# Editing a minibinder against nuclear transport factor 2

The target is nuclear transport factor 2 from Glarea lozoyensis.

Target sequence: MATHDYAELARQFTQAYYEFLNGDVYKLAGVYRDNSMLTFESDSFLGASSIVEHYNKQKVEGKVVVPATQDAQPSNDQGGVIVLVTGLIEIHTPDEVQSFKFSQVFQLLQDAQGFFVFNDVFKLVYG

Starting binder sequence: SPEEEAVAFAPVIFTIIRVLADSELDEEEKRREIEEIIERYRERYGDEPADEVEEFVEKLLRSR

Structure prediction before any mutation:
């Protein structure tokens, strides 16, 4: 992993992840494991089912999560990758668009079933 | 089954992303590895699911 193009990895991961998140969120069940953890605004969710169920509950009509920046680097010496994303959550109504800043950190690991999200930390940013 | 395909799609895309980011592979080696990944997916899930993977990968490549 020391020889990966982390800028491209970050861009492509971010493009794919948020496309799934904004679309059929249940497709993400395959990229988490039973020991994956999400911390979402200080609330913790353990395991693929709990994490995806939470993201499903976060879907609101007119809401889209729009990544703006992304960076990645090794998270360990065994091929792990940490990815930091910043961007906007936009909520579109007939009258207006409201937006909220967010940051999200992923730790990606590799196992026999492939590349997956081990840690996921999401937080709104207020200034 | 459709349910099995749904949970397999994102993982195969993540695997392909990792190959694309591998700096130790030249472009021909990446192409060969990605073709092998998609062919195994086709063998397991059929032509239409594999075509969807190819379309998604093409989209990723256009954004490079």
């Amino acid at each position: 992993m020391a020889t990966h193009d982390y800028a491209e990895l970050a861009r492509q991961f971010t493009q794919a992840y948020y496309e799934f998140l904004n679309g059929d969120v249940y497709k993400l069940a395959g990229v988490y494991r039973d020991n994956s953890m999400l911390t979402f605004e200080s609330d913790s969710f353990l395991g693929a089912s709990s994490i995806v169920e939470h993201y499903n509950k976060q879907k609101v009509e007119g809401k889209v999560v729009v990544p703006a920046t992304q960076d990645a680097q090794p998270s360990n010496d065994q091929g792990g990758v940490i990815v930091l994303v910043t961007g906007l959550i936009e909520i579109h109504t007939p009258d207006e668009v409201q937006s909220f800043k967010f940051s999200q950190v992923f730790q990606l690991l590799q196992d026999a079933q492939g590349f997956f999200v081990f840690n996921d930390v999401f937080k709104l940013v207020y200034g | 089954s459709p349910e099995e395909e749904a949970v397999a799609f994102a993982p195969v895309i993540f695997t392909i992303i990792r190959v694309l980011a591998d700096s130790e592979l030249d472009e021909e080696e990446k192409r060969r590895e990605i073709e092998e990944i998609i062919e195994r997916y086709r063998e397991r899930y059929g032509d239409e699911p594999a075509d969807e993977v190819e379309e998604f990968v093409e989209k990723l490549l256009r954004s490079r």

All structures described here, and the effect of every edit on binding, are computed predictions rather than measurements.

## A10V/R18H

A10V/R18H is predicted to weaken binding sharply against the starting design, which remains the reference. In binder helix 1, Val10 keeps alanine's contact with target Phe20 and adds Lys27. His18 retains target Gln110 and Phe115 and gains His4, but lacks arginine's hydrogen bond to the Gly79 backbone. Binder Pro11 and Leu60 also lose packing, suggesting a shift that either edit could cause.

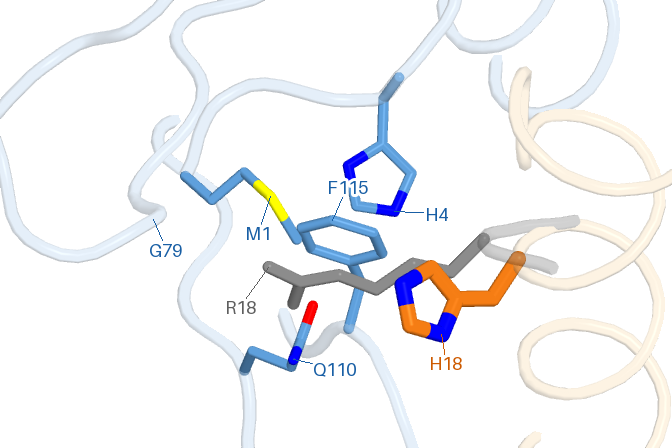
R18H near target His4, Gly79, Gln110 and Phe115, with the old side chain gray, the new one orange and target residues blue. The close-ups each come from a single predicted structure, whose polar contacts are dashed; the description keeps to bonds found in a majority of the models.

## S23Q/R44D

S23Q/R44D is predicted to strengthen binding and becomes the reference. In the binder loop, Ser23 touches only target Thr3, whereas Gln23 forms a backbone-to-backbone hydrogen bond with it and lies along Thr3, His4 and Asp5. The longer side chain plausibly covers this stretch better. Binder Arg64 also gains a salt bridge to target Glu8. Position 44, in helix 2, has no stable contact before or after, though it may still contribute.

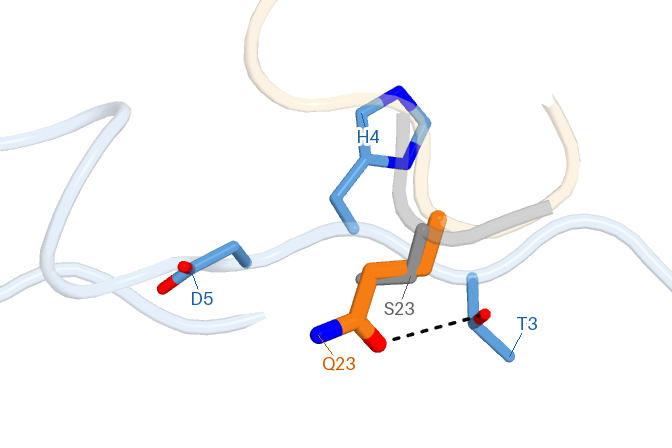
S23Q beside target Thr3, His4 and Asp5.

## F9Y/P11L/F14Y/Q23N

Together, F9Y/P11L/F14Y/Q23N weaken predicted binding greatly. In the reference, binder Phe9 meets target Phe20, binder Pro11 meets target Gly30 and Val31, and binder Phe14 sits among target Phe13, Val31 and Phe115. Hydroxyls or extra bulk may suit these nonpolar sites poorly, but the design cannot be placed reliably, so the cause is unresolved.

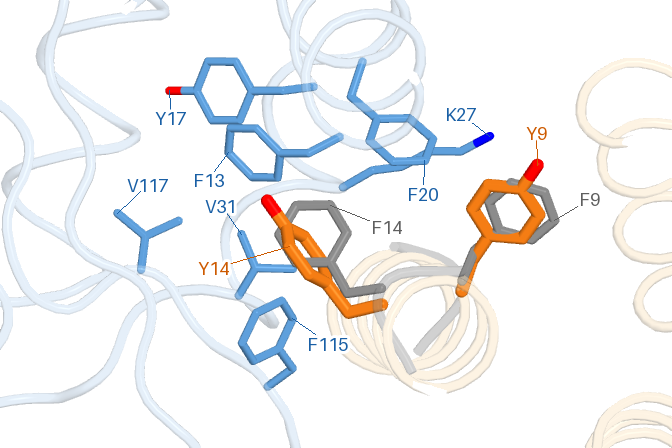
F14Y and F9Y on the reference pose, with target Phe13, Phe20, Val31 and Phe115.

## E5D/I17L/Q23D/S63R

A large predicted loss follows E5D/I17L/Q23D/S63R. Binder Glu5 has no lasting contact in the reference, while Ile17 rests on target Gln12 and binder Ser63 hydrogen-bonds to target Gln15. Aspartate at binder position 23 might repel target Asp5, but without a dependable pose that is conjecture.

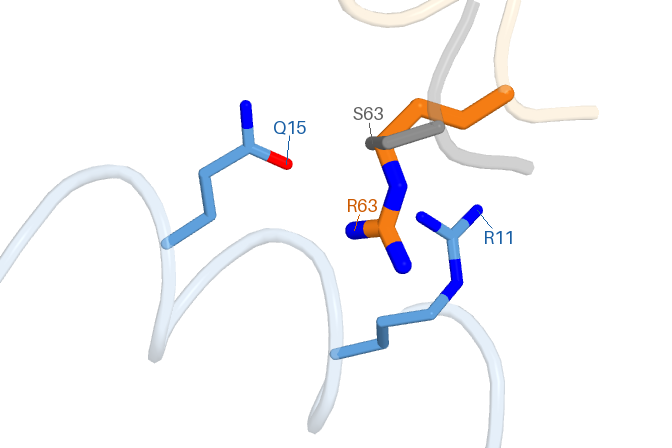
S63R on the reference pose, beside target Arg11 and Gln15.

## A6L/S63R

A6L/S63R leaves predicted binding about the same and is not kept. Binder Leu6 packs against target Lys27, which alanine only grazes. In helix 3, binder Arg63 trades serine's hydrogen bond to target Gln15 for packing, and its backbone bonds to target Arg11. Both sites appear to accept larger residues without net benefit.

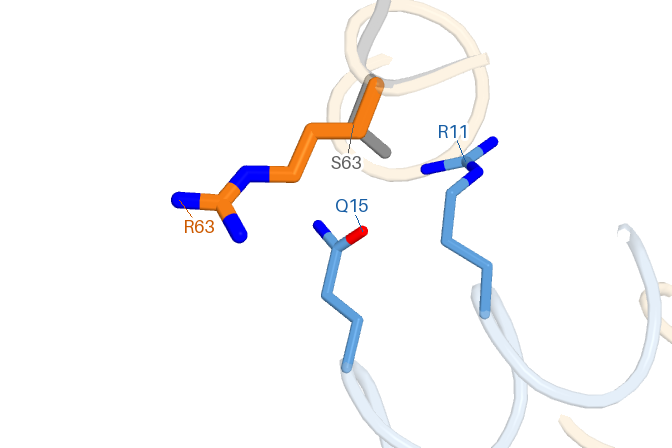
S63R with target Arg11 and Gln15.

## K59R/L60M

K59R/L60M is predicted to weaken binding severely. In binder helix 3, Arg59 preserves lysine's salt bridge to target Glu19. Binder Met60 contacts target Gln12, where leucine rests against Gln15. The branched leucine may seat this helix better, but such modest contact changes do not explain the size of the loss.

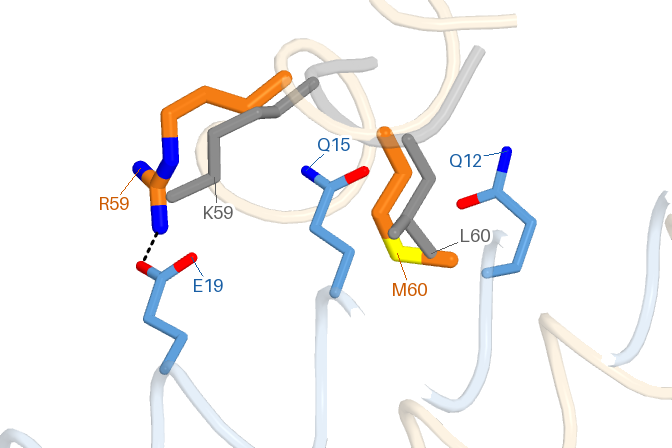
L60M and K59R opposite target Gln12, Gln15 and Glu19.

## V7K

On its own, V7K weakens predicted binding. Binder Val7 brushes target Tyr26, Lys27, Ala29 and Gly30, while lysine keeps only a faint contact with Gly30. A long, positive side chain may be unwelcome so close to target Lys27.

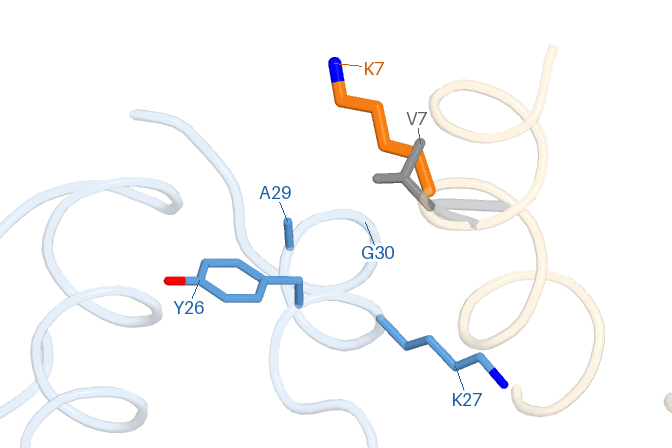
V7K near target Tyr26, Lys27, Ala29 and Gly30.

## P11L/E24D

With P11L/E24D, predicted binding falls steeply, and no trustworthy pose emerges. In the reference, binder Pro11 lies against target Gly30 and Val31, while the binder's loop residue Glu24 only skims target Thr3. Glycine lets a neighboring helix come close, so leucine may be too bulky here, though its effect is not isolated.

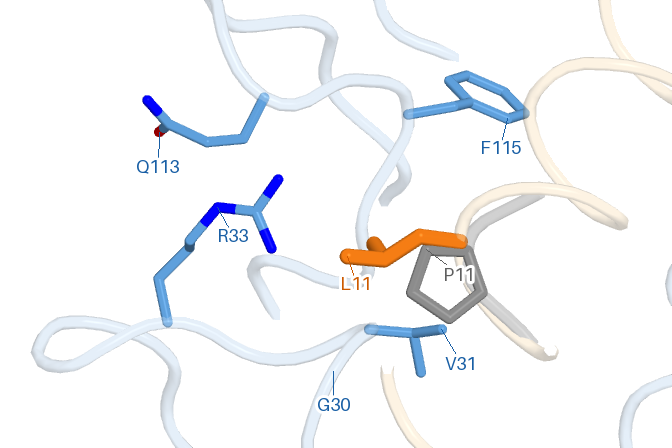
P11L on the reference pose, near target Gly30, Val31 and Phe115.

## P11N/I13L/I17Y/K59N

P11N/I13L/I17Y/K59N is expected to weaken binding greatly. The edits alter binder residues that contact target Gly30, Phe20, Gln12 and Glu19, respectively. Asparagine cannot replace lysine's charge, and tyrosine is much larger than isoleucine, but the placement is too uncertain to assign blame.

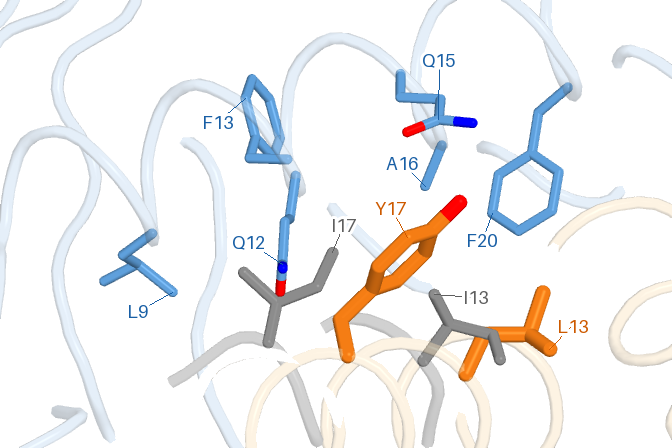
I17Y and I13L with target Leu9, Gln12, Ala16 and Phe20.

## R18E

R18E alone is predicted to strengthen binding, and it joins S23Q/R44D in the reference. Binder Arg18 hydrogen-bonds to target Gln110 and leans on Phe115. Glutamate keeps the Phe115 packing, bonds to that residue's backbone, and engages target His4 through packing and its own backbone. A shorter side chain that accepts hydrogen bonds seems to fit this site better. Binder Ala10 also gains target Gly30 and Val31, and binder Phe14 gains target Phe20, suggesting that helix 1 settles differently.

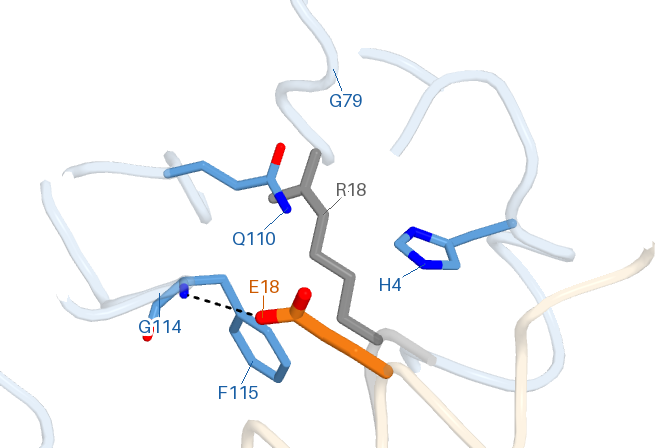
R18E among target His4, Gln110, Gly114 and Phe115.

## Q23R

Q23R makes no appreciable difference to predicted binding, so the reference stands. Arginine keeps glutamine's backbone pairing with target Thr3 and its packing from Thr3 to Asp5. Its extra hydrogen bonds to the target's Ala2 and Thr3 backbone bring no evident gain, perhaps because water competes for them.

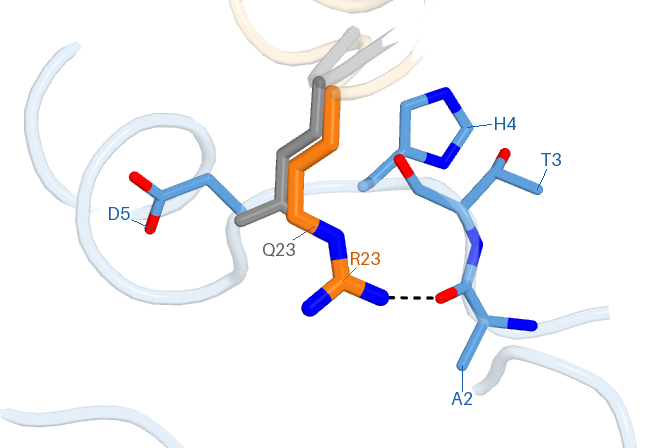
Q23R alongside target Ala2, Thr3, His4 and Asp5.

## F9W/A21Q/Q23L/K59R

Modelled binding is far weaker with F9W/A21Q/Q23L/K59R. Binder Trp9 and Leu23 keep their predecessors' contacts, and Arg59 keeps the salt bridge but loses a backbone bond to target Gln15. Binder Gln21 reaches target Glu8 and Gln12 while giving up alanine's packing against His4. Binder Phe14 and Ile17 both leave target Phe115, so the larger residue at 21 may be prying helix 1 away.

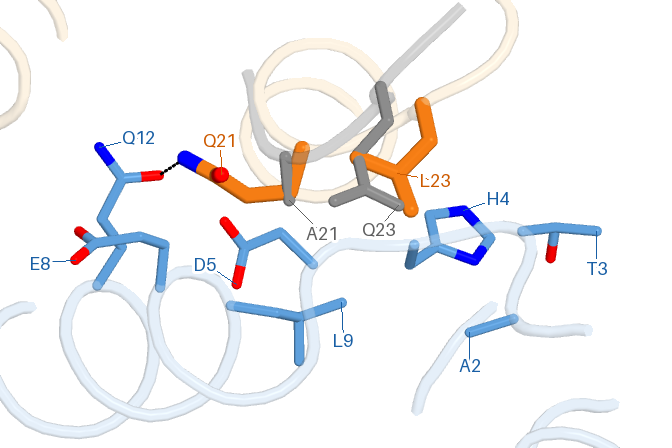
A21Q and Q23L near target His4, Asp5, Glu8, Leu9 and Gln12.

## F14M/E18R

F14M/E18R is predicted to weaken binding substantially. Binder Met14 holds target Phe13 and Phe115 but loses the ring's contacts with Phe20 and Val31. Binder Arg18 gives up target His4 and the bond to the Phe115 backbone. Undoing the favorable R18E probably accounts for part of the loss, and methionine's share is unknown.

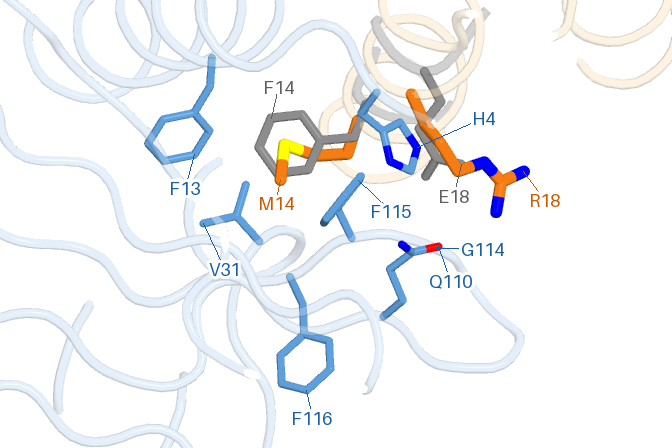
F14M and E18R with target His4, Phe13, Val31 and Phe115.

## A6P/F14I/E18R/E24D

A6P/F14I/E18R/E24D brings a steep drop in predicted binding, with no reliable pose to inspect. The design again removes binder Glu18, and replaces the ring facing target Phe13 and Phe115 with a shorter, branched side chain. Proline at position 6 could also distort binder helix 1.

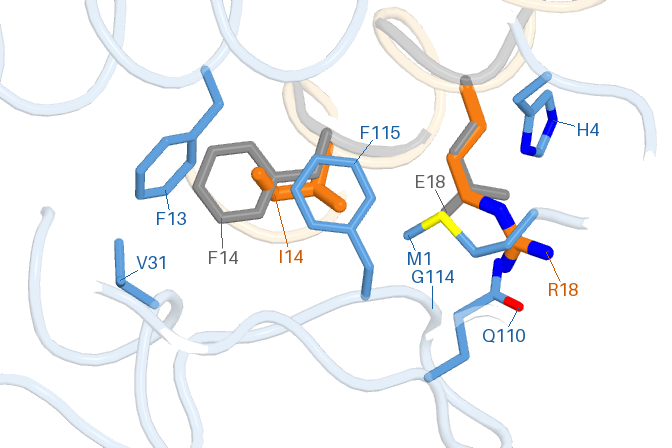
E18R and F14I on the reference pose, with target His4, Phe13, Val31 and Phe115.

## E18Y/Q23N/E24L/F56I

E18Y/Q23N/E24L/F56I is predicted to weaken binding sharply. Binder Tyr18 packs against target His4, Leu9, Gln110 and Phe115 without glutamate's hydrogen bonds. The loop edits drop target Asp5 and loosen a contact with Thr3. In helix 3, binder Phe56 spans target Ala16, Glu19 and Phe20, whereas isoleucine makes no persistent contact, probably for lack of reach. Any of these losses could matter.

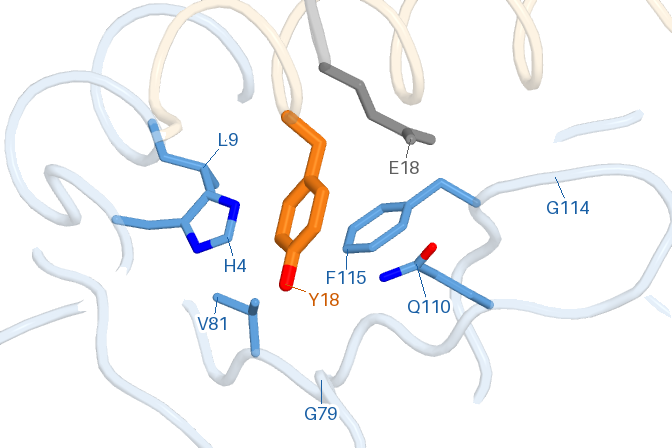
E18Y among target His4, Leu9, Gln110 and Phe115.

## A10G/P11A/F14M/Q23R

Predicted binding strengthens with A10G/P11A/F14M/Q23R, and all four edits enter the reference. Binder Gly10 and Ala11 touch the surface around target Gly30 only lightly, while binder Ala6 now packs against target Tyr26 and Lys27, and binder Val7 against target Ala29. The smaller residues may let the start of helix 1 move closer. Binder Met14 meets target Phe13, Phe115 and, this time, Val31, so its fit may depend on its neighbors. Arg23 preserves the binder loop's contacts. No single edit can be credited.

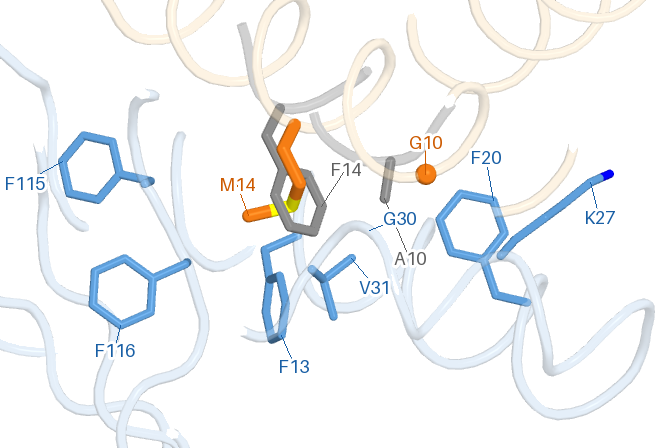
F14M and A10G near target Phe13, Phe20, Gly30, Val31 and Phe115.

## V7A

V7A leaves predicted binding essentially unchanged and is not adopted. Alanine contacts target Ala29 as valine does, suggesting that a small nonpolar side chain is enough.

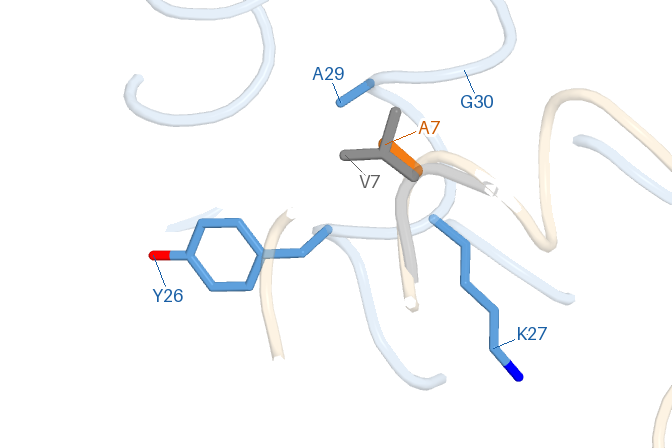
V7A beside target Tyr26, Lys27, Ala29 and Gly30.

## The resulting design

The best design carries A10G/P11A/F14M/R18E/S23R/R44D. It is predicted to bind far more strongly than the starting design, and its interface is modelled with confidence.

Final sequence: SPEEEAVAFGAVIMTIIEVLADRELDEEEKRREIEEIIERYREDYGDEPADEVEEFVEKLLRSR

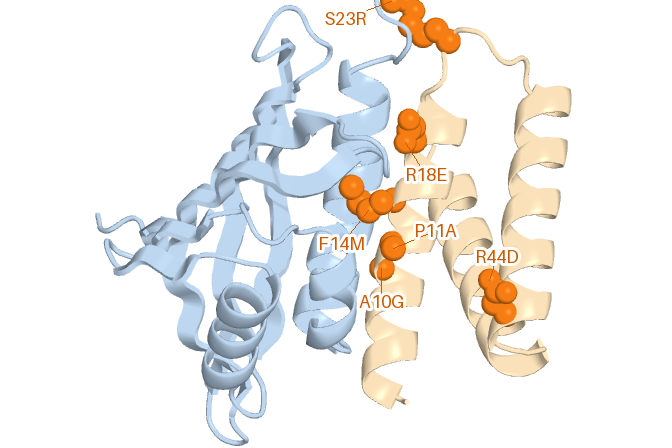
The final complex, with the target pale blue, the binder pale orange and side chains that differ from the start as orange spheres.

## What this target wants from a binder

The predictions favor a largely nonpolar face on binder helix 1. Phe9 and Ile13 cover target Phe20, methionine or phenylalanine at binder position 14 sits among target Phe13, Val31 and Phe115, and binder Ile17 meets target Leu9 and Gln12. Small residues are favored at binder positions 10, 11 and 21, although that evidence comes from combined edits, and valine or alanine serves at 7. Glutamate at 18, beside target His4, Gln110 and Phe115, is the only gain traced to a single edit.

In the binder loop, glutamine or arginine at 23 pairs with the target Thr3 backbone and covers His4 and Asp5. On helix 3, the favored designs keep Phe56 against target Ala16 and Phe20, binder Lys59 paired with target Glu19, and binder Leu60 on target Gln15. Beyond the helix, binder Arg64 forms a salt bridge with target Glu8.

The predictions argue against lysine at binder position 7 and a return to arginine at 18. More tentatively, they disfavor bulk at 10, 11 or 21, removing the ring at 56, and even conservative swaps at 59 and 60.